# Shaping an antibody interface for TsaE

The target is TsaE, a bacterial protein that helps make the tRNA modification threonylcarbamoyladenosine. The site spans two helices and neighbouring loops and strands, mixing polar and hydrophobic side chains.

Target sequence: MTSLNFTLKNIHQAAQFVLKHAQSNILCFHGQMGAGKTTLIKAIIAQLTGDGAQANSPTFGLVNEYTNENGETLAYHFDLYRIEDEAEALDMGIEEYLYGDKTVFLEWPEKISGLLPDASHYQIDIIDQNERKIGLK

Starting antibody Fv: VH: QVKLVQSGAEVKKPGASVKVSCKASGYDFAFFDTAWVRQAPGQGLEWIGEIDLIFDEINYAQKFQGRATMTADTSTSTVYMELSSLRSEDTAVYYCARNNLLQKSLDVWGQGTTVTVSS VL: DIQMTQSPSSLSASVGDRVTITCQASQDIGRLLNWYQQKPGKAPKLLIYYAKRLQSGVPSRFSGSGSGTDYTFTISSLQPEDIATYYCQQSVSLPWTFGGGTKVEIK

Predicted starting complex, target first:
């Protein structure tokens, strides 16, 4: 299976698809604005923690750190939409996260294509108002 | 809190079947795969298979294909593993374990079920 | 199937010694490598995932390292409660496979 159609009702299947195909701690999500990248990433985190994860943002909405009930970091979530260039990402210290040992969810990974190590890449396509397709890129 | 509790020890004759249960508590077991691993006396660990309740998929190691059957009862949060056509080399401790998909690891294990196959 | 070769099969060390166990995969497993501890009569317990990440509640004397096909597990200062058999395990492809184990004893 290299792709899966999904809606909000079965988004947990899309989450499972992502996790089962991952081969890196860096998970990159491609798709147009409104395709559901953020919604899917939040669903993955909520599914694995039962909504026990706590989010912290050390940089105004650019990165979210998710921790478990013991305060241990589970993952980081970057939304790179507003980044102008790779120099801005370097200035925020993104390489510390990319070469770290935590799971990293990236939206708009093309903004830093020259900085990415090996990562798992997913494409989200809009099928209609309610339906999306998640696939390997 | 998060735990897996397995059914008790079994003694079987060659050619019989055994069905081991694994009850999950403290988490939503439908969102985690459940794996089965066995350990023959004095031997290492051997992965038998896993059940995915989100996709309704079951994967068996080729060695067990055709003899192992995994099922689940969502109303009791219980996974079952049945092994048929038992032989003496199937004597082992059988473990269920939770696959944490984010970690890609077996992060919670049941206490084990000893299955003894003897004539 | 990916074969996992673990060395040594057994070792004896004194309390306070550094203990090192190695694990070699038959192909690149991308750091999808776990370490488990199994005490006699007990189920295995996850210690390390993603080659080097400590599971919650695991003492910091345990560590892991490696990449590609070659991985190392270290106990920085062996304690009496660390008597156990240790297993590596790859999680990159099904069937998941374990190393043969390393039995650690106190001299």
């Amino acid at each position: 299976m290299t792709s899966l159609n999904f809606t909000l009702k079965n988004i947990h299947q899309a989450a499972q698809f992502v996790l089962k195909h991952a081969q890196s701690n860096i998970l990159c999500f491609h798709g147009q604005m409104g395709a559901g990248k953020t919604t899917l990433i939040k669903a993955i985190i909520a599914q694995l923690t039962g909504d026990g994860a706590q989010a912290n943002s050390p940089t105004f909405g650019l990165v979210n750190e998710y921790t478990n009930e013991n305060g241990e970091t589970l993952a980081y979530h970057f939304d790179l939409y507003r980044i102008e260039d790779e120099a801005e990402a370097l200035d925020m210290g993104i390489e510390e996260y990319l070469y770290g040992d935590k799971t990293v969810f990236l939206e708009w990974p093309e903004k830093i294509s020259g900085l990415l190590p090996d990562a798992s890449h997913y494409q989200i396509d809009i099928i209609d108002q309610n339906e999306r397709k998640i696939g390997l890129k | 809190q998060v735990k897996l509790v397995q059914s008790g020890a079994e003694v079987k004759k060659p050619g019989a079947s055994v069905k081991v249960s694994c009850k999950a508590s403290g988490y939503d077991f439908a969102f985690f795969d459940t794996a089965w691993v066995r350990q023959a006396p004095g031997q290492g660990l051997e992965w038998i298979g896993e059940i995915d309740l989100i996709f309704d998929e079951i994967n068996y190691a080729q060695k067990f294909q055709g003899r192992a059957t995994m099922t689940a009862d969502t109303s009791t949060s219980t996974v079952y593993m049945e092994l048929s056509s038992l032989r003496s080399e199937d004597t082992a401790v059988y473990y269920c374990a939770r696959n944490n998909l984010l970690q890609k690891s077996l992060d919670v294990w049941g206490q084990g079920t000893t299955v003894t196959v003897s004539s | 199937d990916i074969q996992m070769t673990q060395s040594p099969s057994s070792l004896s060390a004194s309390v306070g010694d550094r203990v090192t166990i190695t694990c070699q995969a038959s192909q690149d497993i991308g750091r999808l490598l776990n370490w488990y501890q199994q005490k006699p009569g007990k189920a295995p317990k996850l210690l390390i995932y993603y080659a080097k990440r400590l599971q919650s509640g695991v003492p910091s004397r345990f560590s892991g390292s490696g990449s590609g096909t070659d991985y190392t597990f270290t106990i920085s200062s062996l304690q009496p409660e660390d008597i156990a058999t240790y297993y590596c395990q790859q999680s990159v492809s099904l069937p998941w496979t374990f190393g043969g184990g390393t039995k650690v004893e106190i001299k």

All structures and binding outcomes here are computed predictions, with nothing measured at the bench. H: and L: mark the antibody's heavy and light chains, and target residues have no prefix. Numbering runs sequentially along each chain. Each variant is built on the baseline, the best design so far.

## 1. H:D52L and H:L101P

What happens when CDR-H2 loses an acid and CDR-H3 gains a proline? The variant underperforms badly in silico. Originally, H:Asp52 hydrogen-bonds to Gln16 and forms a salt bridge with Lys20, while H:Leu101 rests against Leu19. The variant has no reliable pose, and either mutation could be responsible.

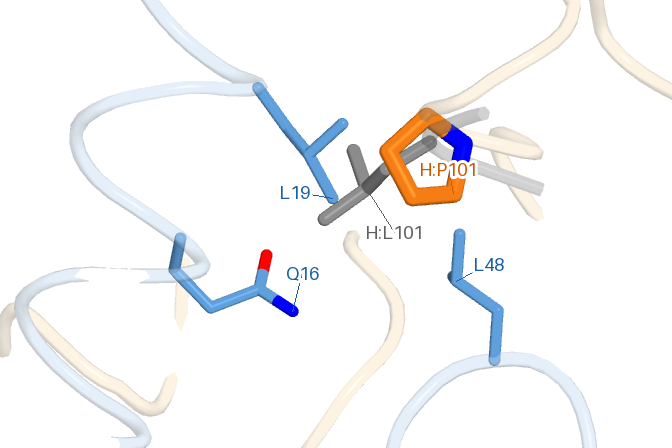
H:L101P beside Gln16, Leu19 and Leu48, with the old side chain gray, the new one orange and target residues blue. The close-ups each come from a single predicted structure, whose polar contacts are dashed; the text goes by what most predictions agree on, which may be fewer bonds.

## 2. H:D52L and H:L102F

And if H:D52L comes with a phenylalanine in CDR-H3? Binding is again far less likely, by the model. H:Leu102 normally nestles against Leu19, Leu48 and Thr103. A rigid ring might crowd that patch, but the predicted complex is too uncertain to tell.

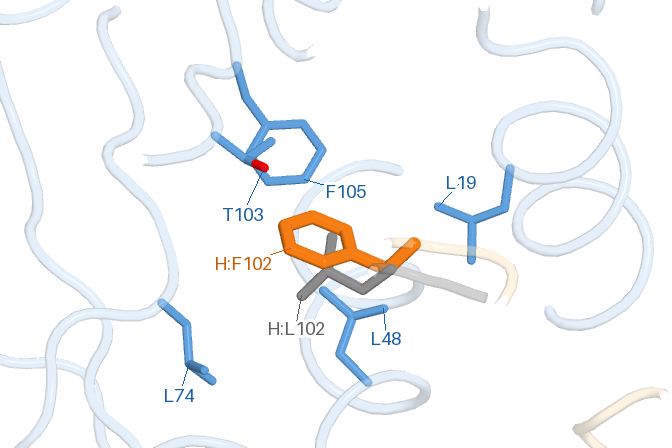
H:L102F among Leu19, Leu48 and Thr103.

## 3. L:R53A

Can CDR-L2 spare an arginine? Yes: this variant outperforms the start in silico and becomes the baseline. L:Arg53 lies against Asp101 and Lys102, whereas alanine touches only Asp101, perhaps relieving repulsion from the lysine. Elsewhere, H:Glu50 gains a salt bridge with Lys20, and L:Lys52 a hydrogen bond to the Tyr99 backbone.

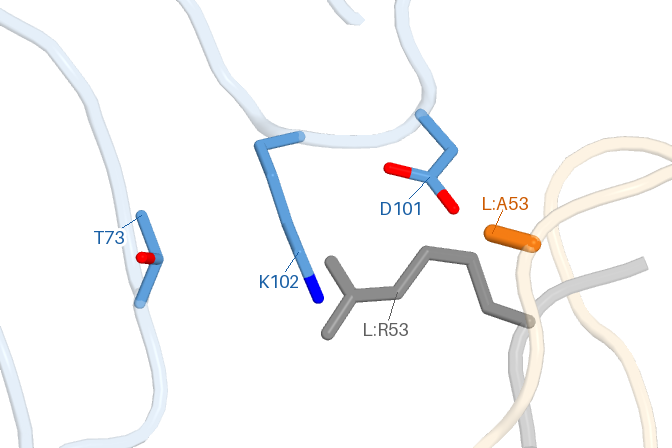
L:R53A near Asp101 and Lys102.

## 4. H:F55Y, H:L102E, L:L32R and L:K52I

What about changing polarity across four loops? The model rates binding far less likely and finds no dependable pose. In the baseline, H:Phe55 meets Gln13, Gln16 and Phe17, and L:Leu32 meets Gln23. Isoleucine cannot reproduce the side-chain hydrogen bond of L:Lys52, and glutamate seems ill suited to Leu19 and Leu48, though no mutation is isolated.

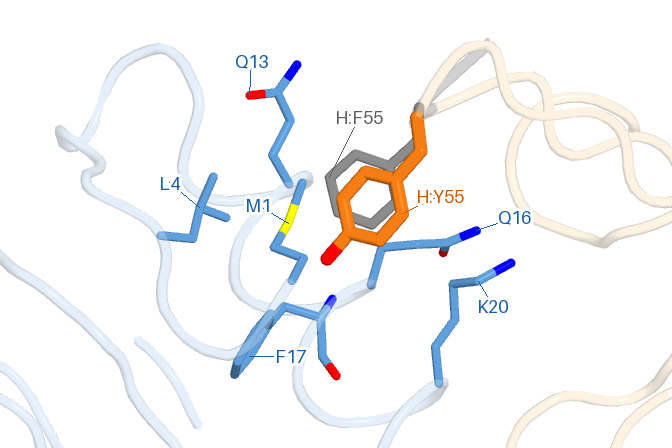
H:F55Y with Gln13, Gln16 and Phe17.

## 5. H:F55R, H:L102F, H:K104P and L:L32G

Do the loops accept proline and glycine alongside a new charge and ring? In silico, the variant falls far behind, without a trustworthy pose. The baseline's H:Lys104 hydrogen-bonds to the backbone of Leu19, Lys20 and Ala22, which proline cannot do. Glycine also removes the side chain that meets Gln23, so several losses may combine.

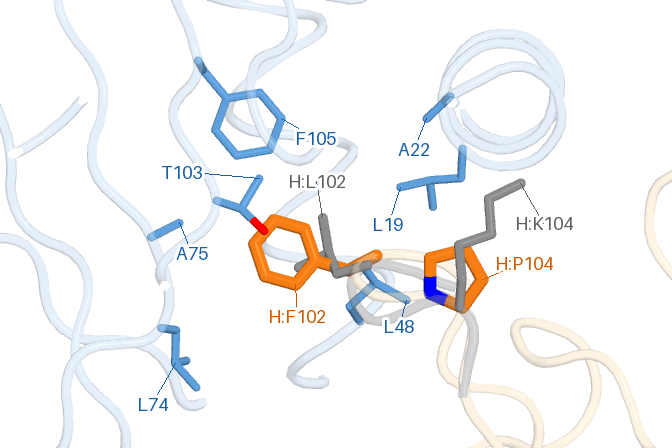
H:L102F and H:K104P laid onto the earlier design's pose, near Leu19, Ala22 and Leu48.

## 6. H:F31S and H:L102Y

Suppose CDR-H1 gives up a ring and CDR-H3 acquires one? Predicted binding becomes much less likely. H:Ser31 trades packing against His12 and Gln47 for a backbone hydrogen bond to Gln16, and H:Tyr102 retains only Leu48. H:Asp33 and H:Asp52 lose their bonds to Gln16, and H:Glu50 its salt bridge, suggesting that the heavy chain shifts.

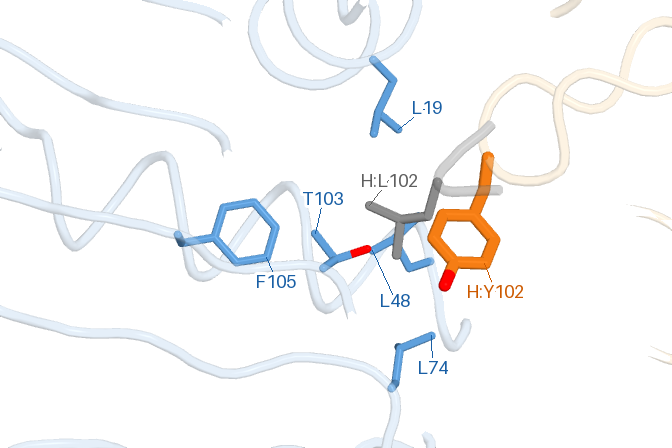
H:L102Y with Leu19, Leu48 and Thr103.

## 7. L:R31I and L:K52R

How does isoleucine in CDR-L1 fare with arginine in CDR-L2? The pair outperforms the baseline in silico and is carried forward. L:Ile31 settles against Asn25, which the old arginine only grazes. L:Arg52 bonds to the backbone of Gly100 instead of Tyr99, and L:Tyr50 gains a hydrogen bond to Thr103. Either mutation may supply the benefit.

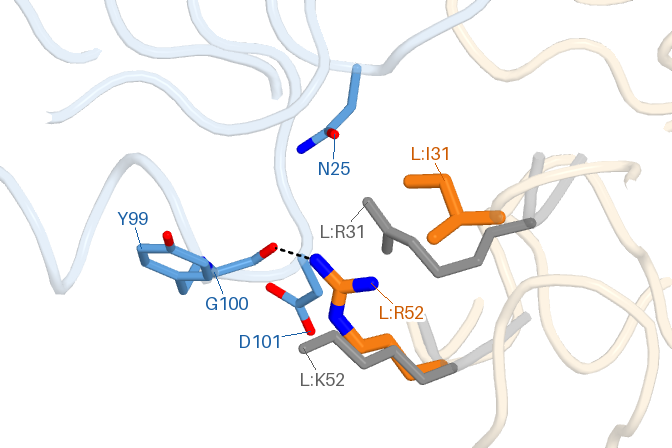
L:K52R and L:R31I with Asn25, Tyr99 and Gly100.

## 8. H:I54V and L:S93G

Does trimming CDR-H2 and CDR-L3 matter? The variant is about as likely to bind, by the model, and the baseline stays. H:Val54 loses His12 but keeps Gln13 and Gln16, so that extra reach seems dispensable. Neither L:Ser93 nor its replacement touches the target consistently.

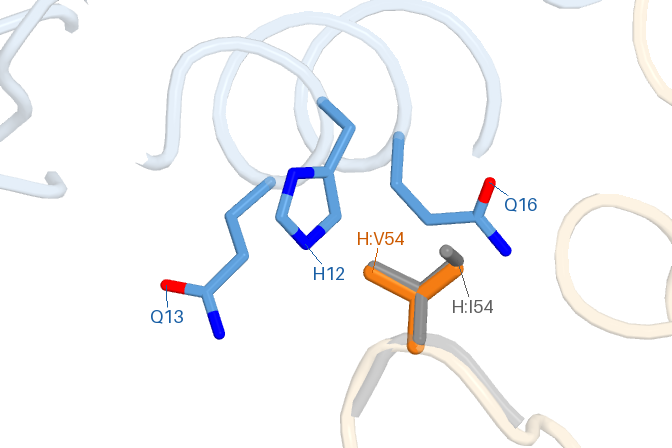
H:I54V beside His12, Gln13 and Gln16.

## 9. H:D52L

What does this CDR-H2 mutation do alone? It underperforms by a wide margin in silico. Leucine touches Lys20 but supplies neither the salt bridge nor the hydrogen bond to Gln16. H:Asp33 loses both interactions too, and H:Phe32 leaves Leu48. A new bridge from H:Glu57 to Lys20 does not compensate, implying that H:Asp52 organizes this polar network.

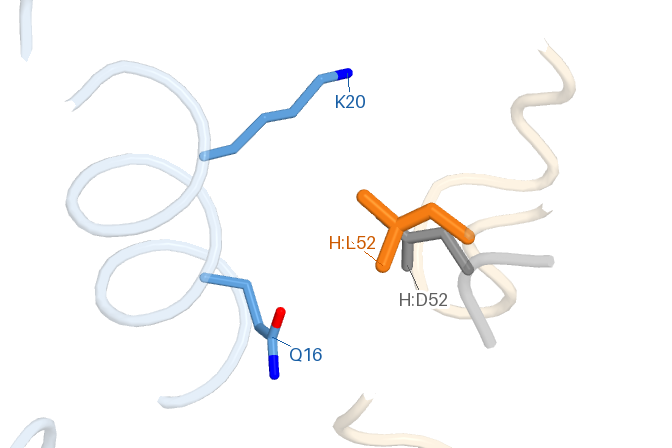
H:D52L with Gln16 and Lys20.

## 10. H:F32I, H:D33Y, L:Y50T and L:S56A

Can CDR-H1 and CDR-L2 be remodelled together? This combination is far less likely to bind, by the model, and its placement is uncertain. It removes the acid linking H:Asp33 to Gln16 and Lys20, along with the L:Ser56 hydroxyl near Glu72. The H:Phe32 ring on Leu48 and the L:Tyr50 ring on Asn25 also go, and any of these losses could matter.

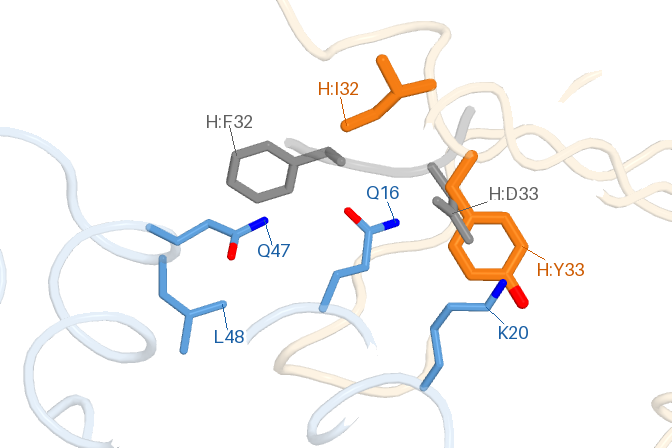
H:D33Y and H:F32I near Gln16, Lys20 and Leu48.

## 11. L:I31L

Is leucine interchangeable with isoleucine in CDR-L1? Here it underperforms in silico. Steady contact with Asn25 disappears, as does the bond from L:Tyr50 to Thr103. Because these side chains are isomers, the difference probably lies in where they branch.

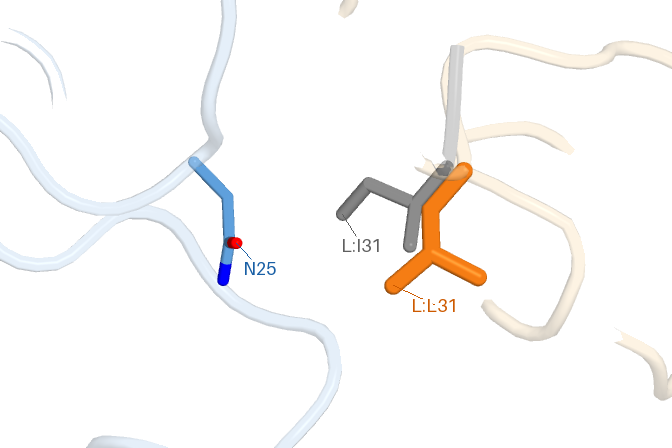
L:I31L beside Asn25.

## 12. H:F31E and H:L101W

What of an acid in CDR-H1 and tryptophan in CDR-H3? The modelled chance of binding drops sharply, and no convincing pose emerges. Glutamate replaces the ring against His12 and Gln47, while tryptophan adds bulk beside Leu19. Lost packing and crowding are both plausible causes.

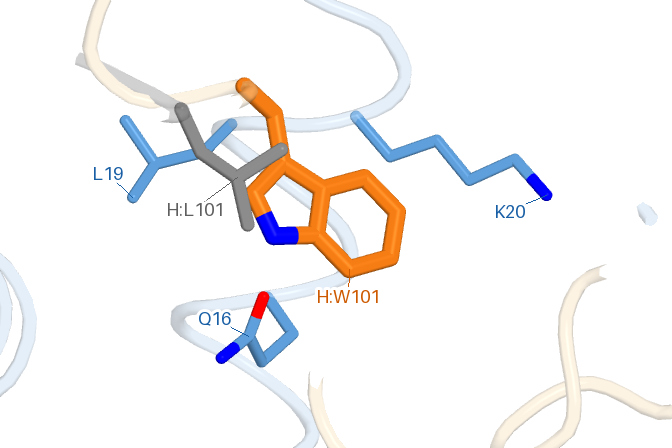
H:L101W near Gln16, Leu19 and Lys20.

## 13. H:F31Y, L:L32P, L:Y49W and L:V92R

What if three loops change along with the light framework? The result is more likely to bind, by the model, and becomes the baseline. H:Tyr31 preserves contact with His12 and Gln47, and L:Pro32 with Gln23. In the framework, L:Trp49 covers Asn25, Asp101 and Lys102, where tyrosine merely brushes Lys102. L:Arg92 turns a glancing contact with Gln23 into packing and a backbone hydrogen bond.

Meanwhile, H:Leu102 gains contact with Leu19 and Leu74, L:Ile31 moves from Asn25 to Ser24, and L:Tyr50 loses its bond to Thr103. Broader packing may explain the gain, but the credit belongs to the set.

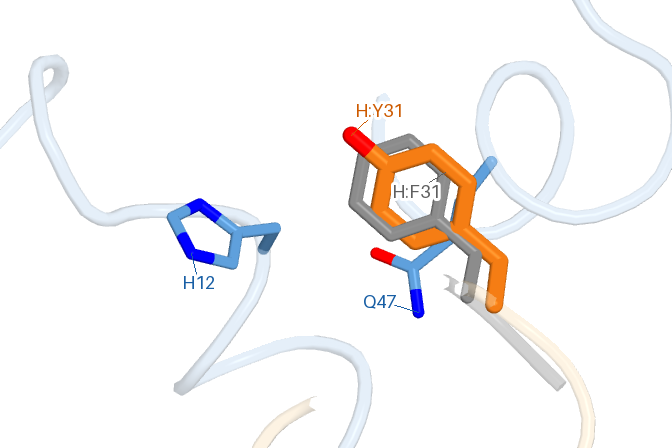
H:F31Y with His12 and Gln47.

## 14. H:L102H

Would histidine suit this CDR-H3 position? It underperforms leucine in silico. Histidine keeps Leu19 and Leu48 and hydrogen-bonds to Thr103, but loses Leu74, while CDR-H1 loses its packing against Gln47 and Leu48. The new bond apparently cannot repay a poorer hydrophobic fit.

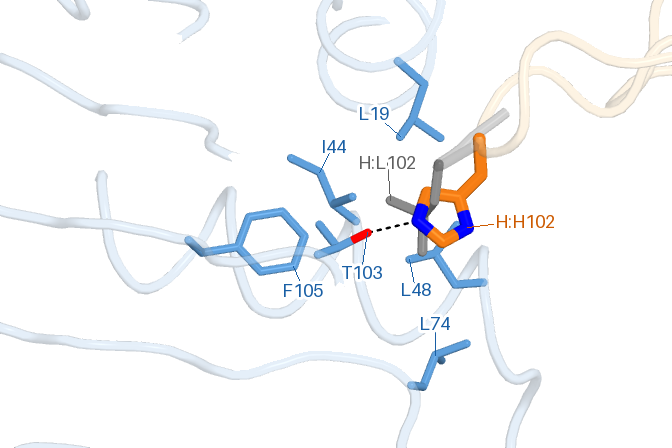
H:L102H among Leu19, Leu48, Leu74 and Thr103.

## 15. L:Y50L and L:S56K

How about leucine and lysine in CDR-L2? The model judges binding less likely. L:Lys56 forms a salt bridge with Glu72, which serine now scarcely reaches, but L:Leu50 keeps only Ser24 and Asn25, losing Gln23. H:Lys104 also loses its bond to the Lys20 backbone. The losses seem to outweigh the added charge pair.

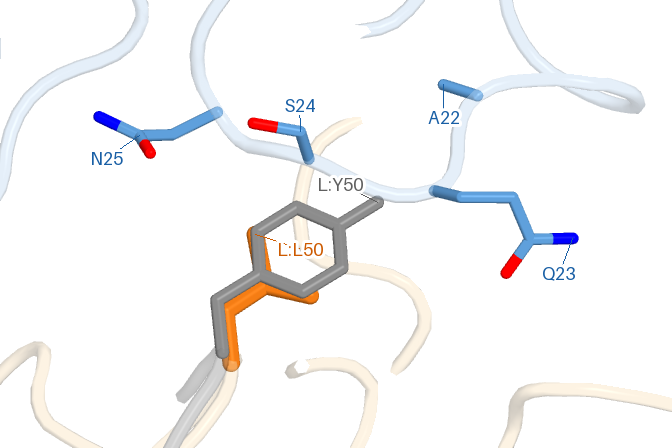
L:Y50L along Gln23, Ser24 and Asn25.

## 16. H:L101W and L:I31T

Does the CDR-H3 tryptophan work with threonine in CDR-L1? This pair trails the baseline in silico. H:Trp101 reaches Lys20 as well as Leu19, and L:Thr31 exchanges Ser24 packing for a bond to the Gln23 backbone. However, L:Arg92 loses its bond to Gln23, and H:Glu50 its bridge to Lys20. The new contacts may be displacing more useful ones.

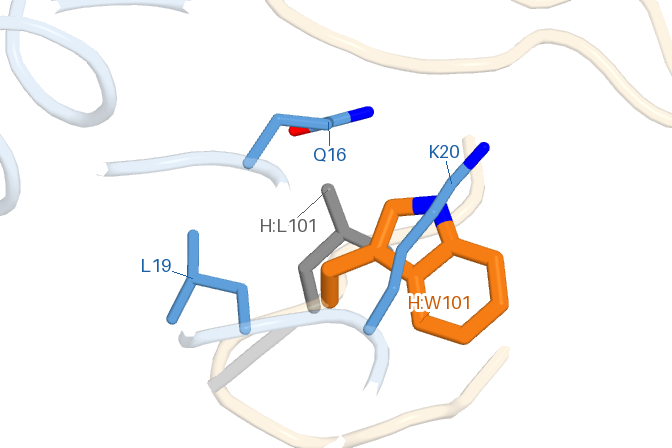
H:L101W with Gln16, Leu19 and Lys20.

## 17. L:Y50T and L:R92N

Can smaller polar residues serve in CDR-L2 and CDR-L3? They underperform heavily in silico. L:Thr50 loses tyrosine's hold on Gln23, Ser24 and Asn25, and L:Asn92 only skims Gln23. Both seem too short to cover this loop, and the bridge from H:Glu50 to Lys20 disappears as well.

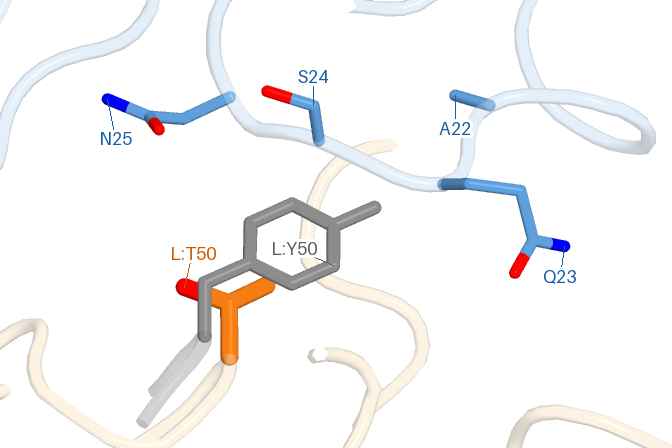
L:Y50T near Gln23, Ser24 and Asn25.

## What does TsaE want from a binder?

The best design is variant 13, far more likely to bind than the start, by the model. It carries H:F31Y, L:R31I, L:L32P, L:Y49W, L:K52R, L:R53A and L:V92R.

Final sequence: VH: QVKLVQSGAEVKKPGASVKVSCKASGYDFAYFDTAWVRQAPGQGLEWIGEIDLIFDEINYAQKFQGRATMTADTSTSTVYMELSSLRSEDTAVYYCARNNLLQKSLDVWGQGTTVTVSS VL: DIQMTQSPSSLSASVGDRVTITCQASQDIGIPLNWYQQKPGKAPKLLIWYARALQSGVPSRFSGSGSGTDYTFTISSLQPEDIATYYCQQSRSLPWTFGGGTKVEIK

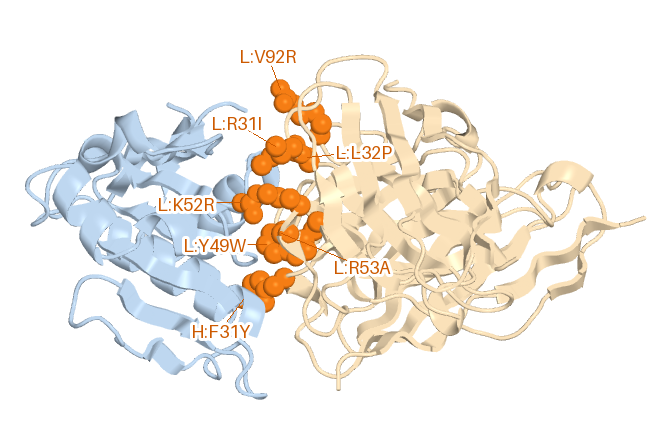
The final complex, with the target pale blue, the binder pale orange and mutated side chains as orange spheres.

The predictions favor an acidic cluster of H:Asp33, H:Glu50 and H:Asp52 around Lys20, with both aspartates also bonding to Gln16. The evidence is clearest for H:Asp52. Beside it, aromatic H:Tyr31 and H:Phe32 cover His12, Gln47 and Leu48, while aliphatic H:Leu101 and H:Leu102 fit the patch around Leu19. H:Ile54 and H:Phe55 pack along the Gln13 helix, and H:Lys104 donates hydrogen bonds to the target backbone.

On the light chain, they favor branched L:Ile31, aromatic L:Trp49 and L:Tyr50, and long L:Arg92 along the loop from Gln23 to Asn25. Small L:Ala53 suits the neighbourhood of Asp101, and L:Arg52 reaches the backbone from Leu98 to Gly100. Several of these preferences rest on combined mutations.

The predictions argue against removing the aspartates, shrinking L:Tyr50, or replacing the CDR-H3 leucines with rings or charges. They also discourage adding a hydrogen bond or salt bridge at the expense of the surrounding fit.